Mutations in a minibinder against Lapidilactobacillus chorismate mutase

The target is chorismate mutase from Lapidilactobacillus.

Target sequence: MLEQERAEIDQIDQQLMPLLAQRLQVGQRIAAVKHQHQLPLVDRRREAQVYEQIGQRVPAEQAEYVRTLYADILLVSKQYQARLIKAWQDEADGQSAPDADQSKLK

Starting binder sequence: SEEERKKMLREIAEVIKEVLIPAVKTAKKAIDEVKGKDKEKAERLRRVHANLKEAYRFAHHFGPQGDPDIVDFYKELAAFYINQLKAILQ

All structures and outcomes described here are computed predictions that have not been verified by measurement.

The first mutant, F58M with F73S, is a large predicted regression from the starting sequence. Binder F73 lies against target L41, V42, L75, K78 and Q79, whereas serine offers only a hydrogen bond to K78. M58 keeps target A82 and K86 but loses R83. Removing the ring at 73 is probably the greater cost, although neither mutation is tested alone.

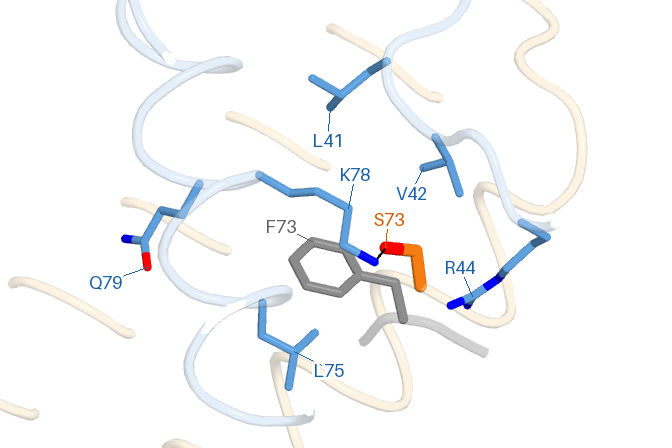
F73S beside target L41, V42, L75, K78 and Q79, with the old side chain gray, the new one orange and target residues blue. Here and below, any dashes link polar atoms that lie close in one sampled model; the discussion ignores those that don't recur across predictions.

It seems from the prediction that the F73N, E76K, Y81S mutant binds far less strongly than the starting sequence. It cannot be placed reliably on the target, so its contacts are unknown. Binder E76 and Y81 only graze the target beforehand, which again casts suspicion on the loss of F73.

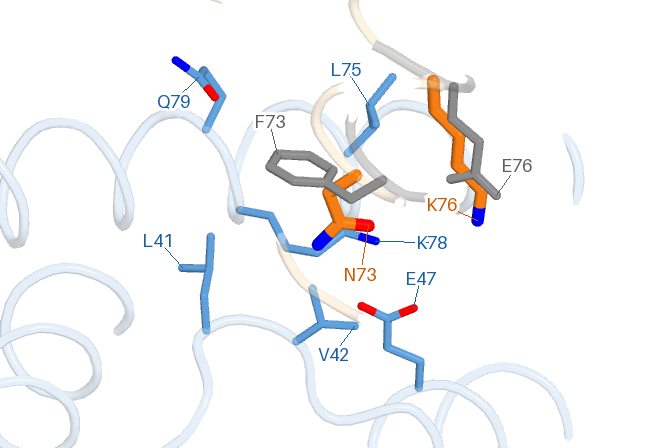
F73N and E76K, overlaid on the earlier pose, near target L41, L75, K78 and Q79.

F58I appears to improve predicted binding, and this mutant becomes the parent sequence. Isoleucine, on the binder's second helix, keeps target A82 and R83 while giving up K86. Target Q79 now hydrogen-bonds to binder Y74 instead of E54. A compact aliphatic side chain may fit beside target A82 more easily than a ring.

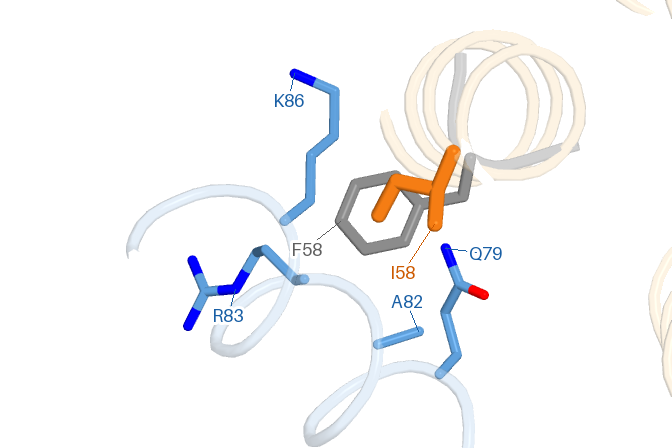
F58I, with the old binder overlaid on the new pose, near target Q79, A82, R83 and K86.

With R5K, L9N and I58L present, the binder's hold is expected to tighten, and all three enter the parent sequence. L58 touches target A82 and K86 rather than A82 and R83. Binder N51 and E54 replace Y74 as hydrogen-bond partners of target Q79, and binder F62 gains target K86. Positions 5 and 9 make no lasting target contact, so leucine is the likeliest contributor, though it is not isolated.

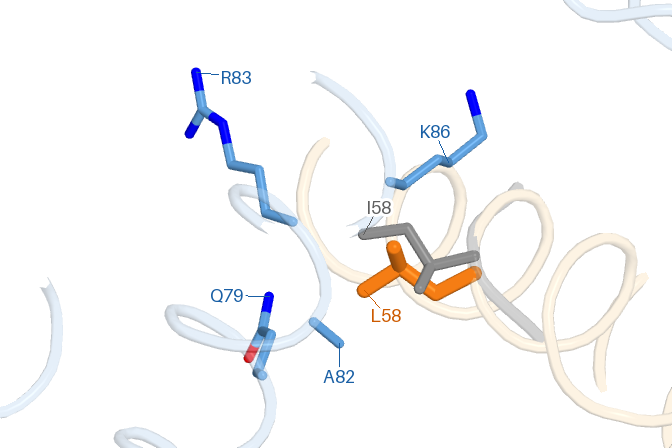
I58L beside target Q79, A82, R83 and K86.

L77Y is a large computed step back from the parent sequence. Leucine, on the binder's third helix, rests against target L75 and Q79, while tyrosine keeps only Q79. Binder N51 and E54 also lose their hydrogen bonds to that glutamine, suggesting that the bulkier ring disturbs its polar surroundings.

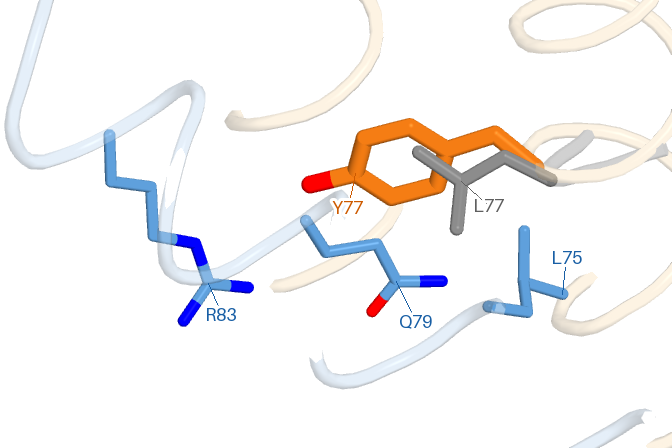
L77Y beside target L75, Q79 and R83.

The F73M, F80L mutant seems, as modelled, to bind less strongly than the parent sequence. M73 retains target L41, K78 and Q79 but loses L75. Binder F80 spans target D72, L75 and V76, whereas leucine reaches only L75. Both replacements are hydrophobic, so the breadth of one or both rings probably matters.

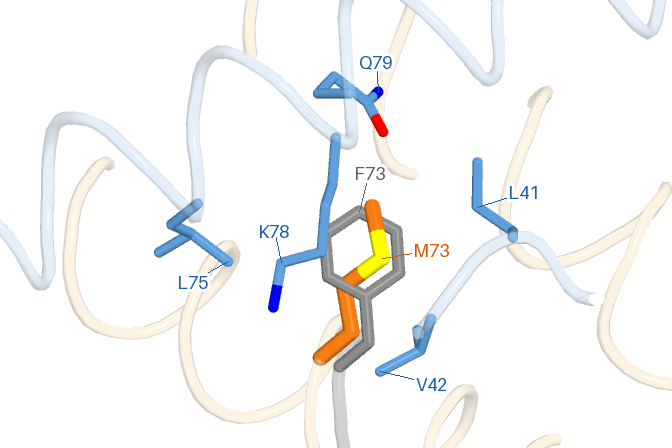
F73M beside target L41, V42, L75, K78 and Q79.

E76Q, L77I and F80I together appear to impair predicted binding severely. The binder adopts a different pose: Q76 meets target A82, I77 moves to target L41, and I80 lies against target A82, I85, K86 and Q89. The β-branched isoleucines may fit poorly around target L75, where both original side chains sit.

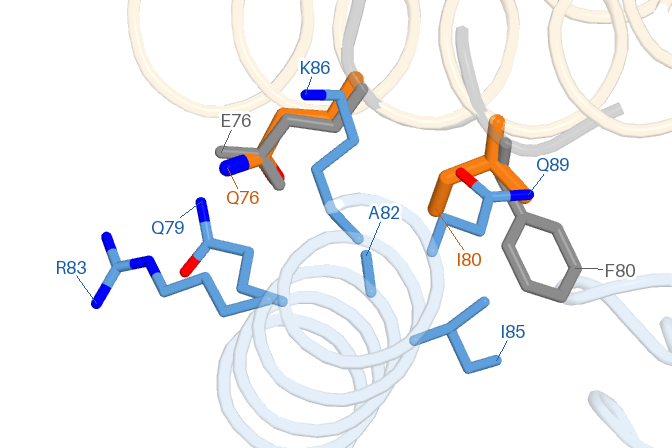
F80I and E76Q, with the old binder overlaid on the new pose, near target A82, I85, K86 and Q89.

With F80Q in place, the binder's hold is predicted to loosen greatly. Glutamine still touches target L75 but no longer D72 or V76. This single mutation suggests that a flexible polar side chain cannot stand in for a ring over this largely hydrophobic patch.

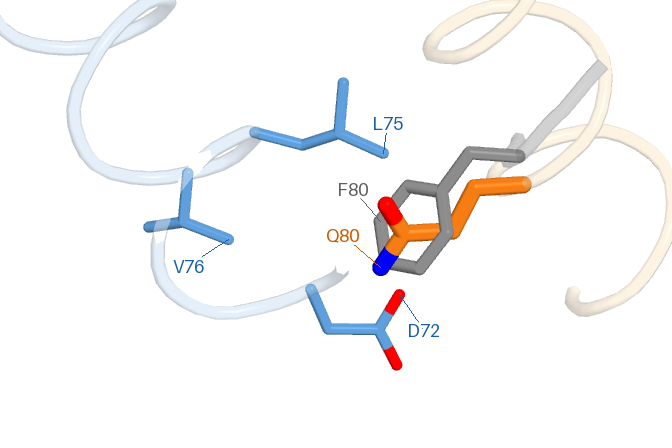
F80Q beside target D72, L75 and V76.

The combination of I21V, T26I and K28Q is a predicted regression from the parent sequence. I21, on the binder's first helix, touches target L105, and the shorter valine loses that contact. Positions 26 and 28 have no persistent target contact before or after, although effects on the binder's own fold cannot be excluded.

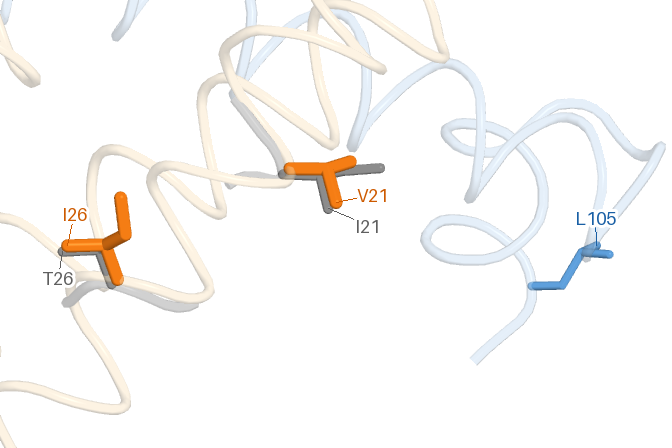
I21V and T26I with target L105.

It seems that the T26E mutant has about the same predicted affinity as the parent sequence, and it is not carried forward. Neither threonine nor glutamate engages the target, which probably explains why the added charge is tolerated.

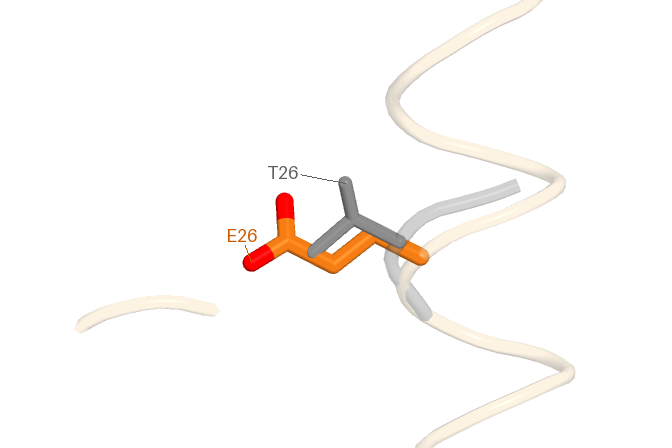
T26E, with no target residue near enough to be drawn.

E54H, D69E and E76I together appear to weaken computed binding sharply. In the parent sequence, E54 forms a salt bridge with target R83 and a hydrogen bond to Q79, while binder D69 pairs with target R44. Disturbing these charge pairs is a plausible cause, but the mutant has no dependable pose in which to check.

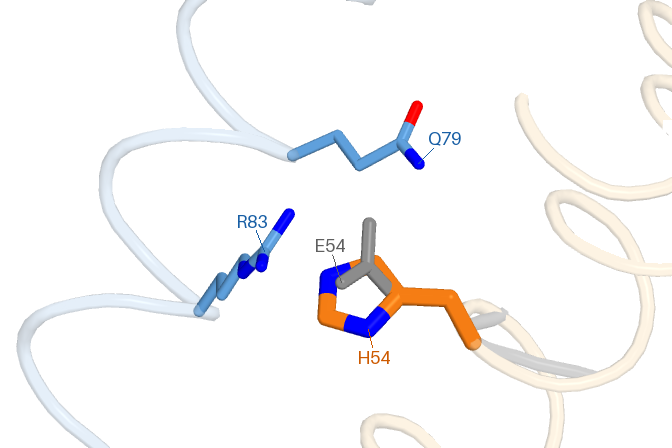
E54H, overlaid on the earlier pose, near target Q79 and R83.

Once D69M is introduced, the binder's hold is expected to loosen markedly. Methionine lies against target V42 and R44 just as aspartate does, but cannot form the salt bridge to R44. The negative charge therefore seems to be what this position chiefly supplies.

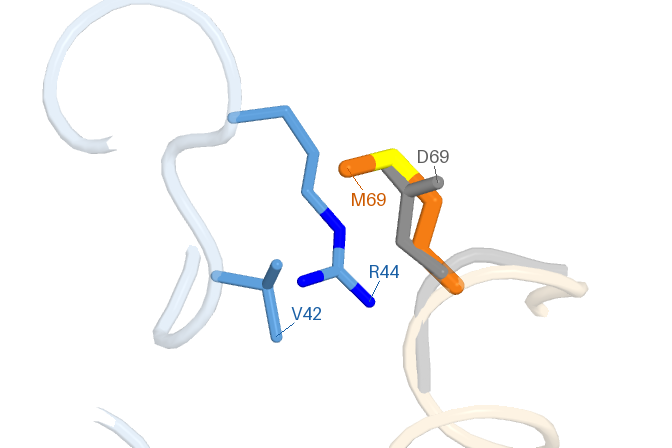
D69M beside target V42 and R44.

L58V is a modelled regression from the parent sequence. Valine keeps target A82 but loses K86, as does binder F62, and binder N51 and Y81 stop hydrogen-bonding to target Q79. Given the earlier gain from F58I, position 58 seems to prefer an intermediate size, with valine too short and phenylalanine too bulky.

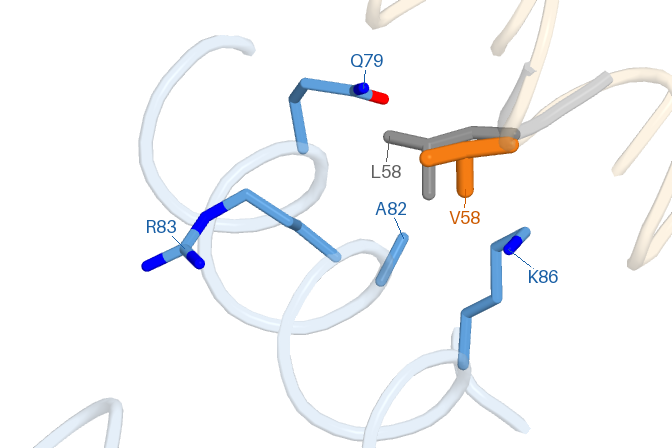
L58V beside target Q79, A82, R83 and K86.

The E54T, H61Y mutant is predicted to bind far less strongly than the parent sequence. T54 still touches target R83 but lacks both the salt bridge and the hydrogen bond to Q79. Y61 rests against target K86 and Q89 without histidine's hydrogen bond to Q89. Both mutations give up polar interactions, and either could account for the decline.

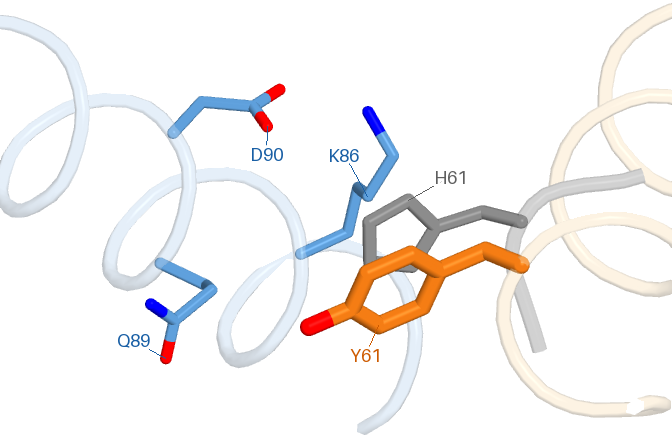
H61Y beside target K86, Q89 and D90.

V15E with Y74L appears to improve computed binding, and both join the parent sequence. Binder Y74 only brushes target A82, and neither L74 nor either residue at 15 keeps a target contact. Neighbouring F73, however, gains target A82. The smaller leucine may let that ring settle, but the contacts do not establish which mutation helps.

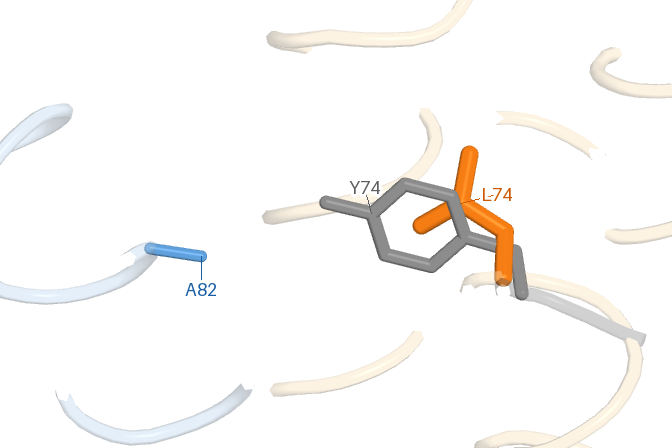
Y74L near target A82.

When L58I, L77Y and F80I are combined, the binder's hold is predicted to loosen greatly, and no reliable pose emerges. The replaced residues cover much of one target helix, from D72 to K86. The result agrees with the earlier costs of L77Y and of replacing F80, though the contributions cannot be separated.

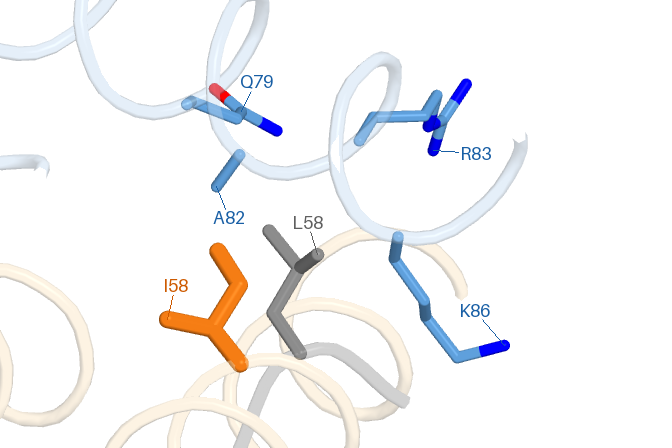
L58I, overlaid on or beside target Q79, A82, R83 and K86.

E54D with L77R is a large predicted regression from the parent sequence. The contacts do not explain it: D54 preserves the interactions with target Q79 and R83, and R77 keeps target L75 and Q79 while adding a hydrogen bond to Q79. Burying a charge beside target L75, or shortening the acidic side chain, may be costly.

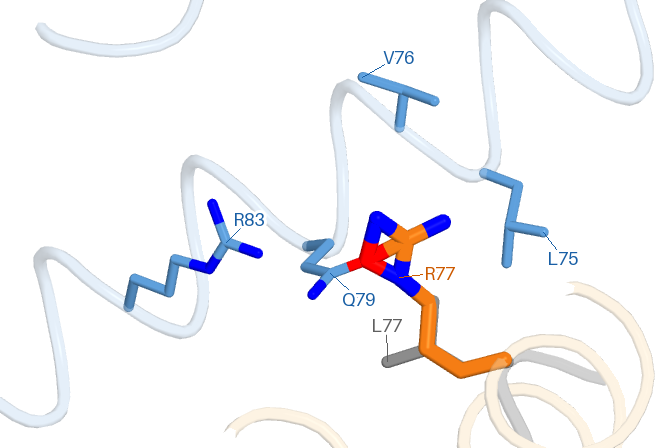
L77R beside target L75, V76, Q79 and R83.

The best design carries R5K, L9N, V15E, F58L and Y74L, and is predicted to bind far better than the starting sequence.

Final binder sequence: SEEEKKKMNREIAEEIKEVLIPAVKTAKKAIDEVKGKDKEKAERLRRVHANLKEAYRLAHHFGPQGDPDIVDFLKELAAFYINQLKAILQ

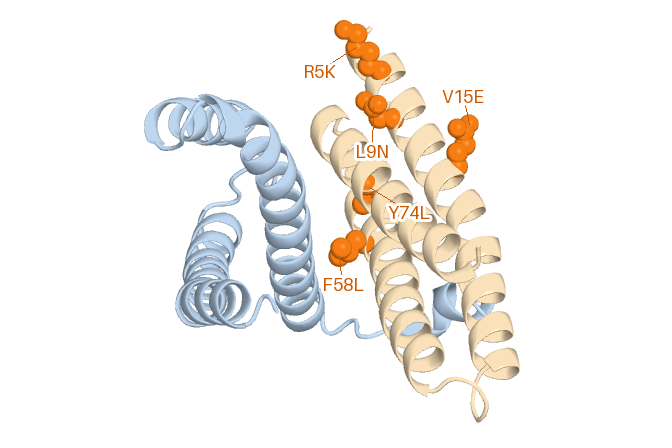
The final complex, with the target pale blue, the binder pale orange and side chains that differ from the start as orange spheres.

The predictions favor a binder whose second and third helices lay hydrophobic side chains along the target helix bearing L75, Q79 and A82. Phenylalanine is preferred at binder position 73, which reaches from that helix to target loop residue L41, and at 80, over target L75 and V76. Leucine suits binder position 77, and a medium-sized aliphatic residue, probably leucine, suits 58.

Around this core, the predictions favor acidic residues facing the target's arginines, with binder D69 opposite R44 and binder E54 opposite R83. The best design also has hydrogen bonds from N51, E54 and Y81 to target Q79, and from H61 to target Q89. Changes to avoid in the binder are smaller or polar replacements at 73 and 80, tyrosine and possibly arginine at 77, valine at 58, and loss of the charge at 69. Mutations at 54 and shortening of I21 also warrant caution, although they are tested only alongside other changes.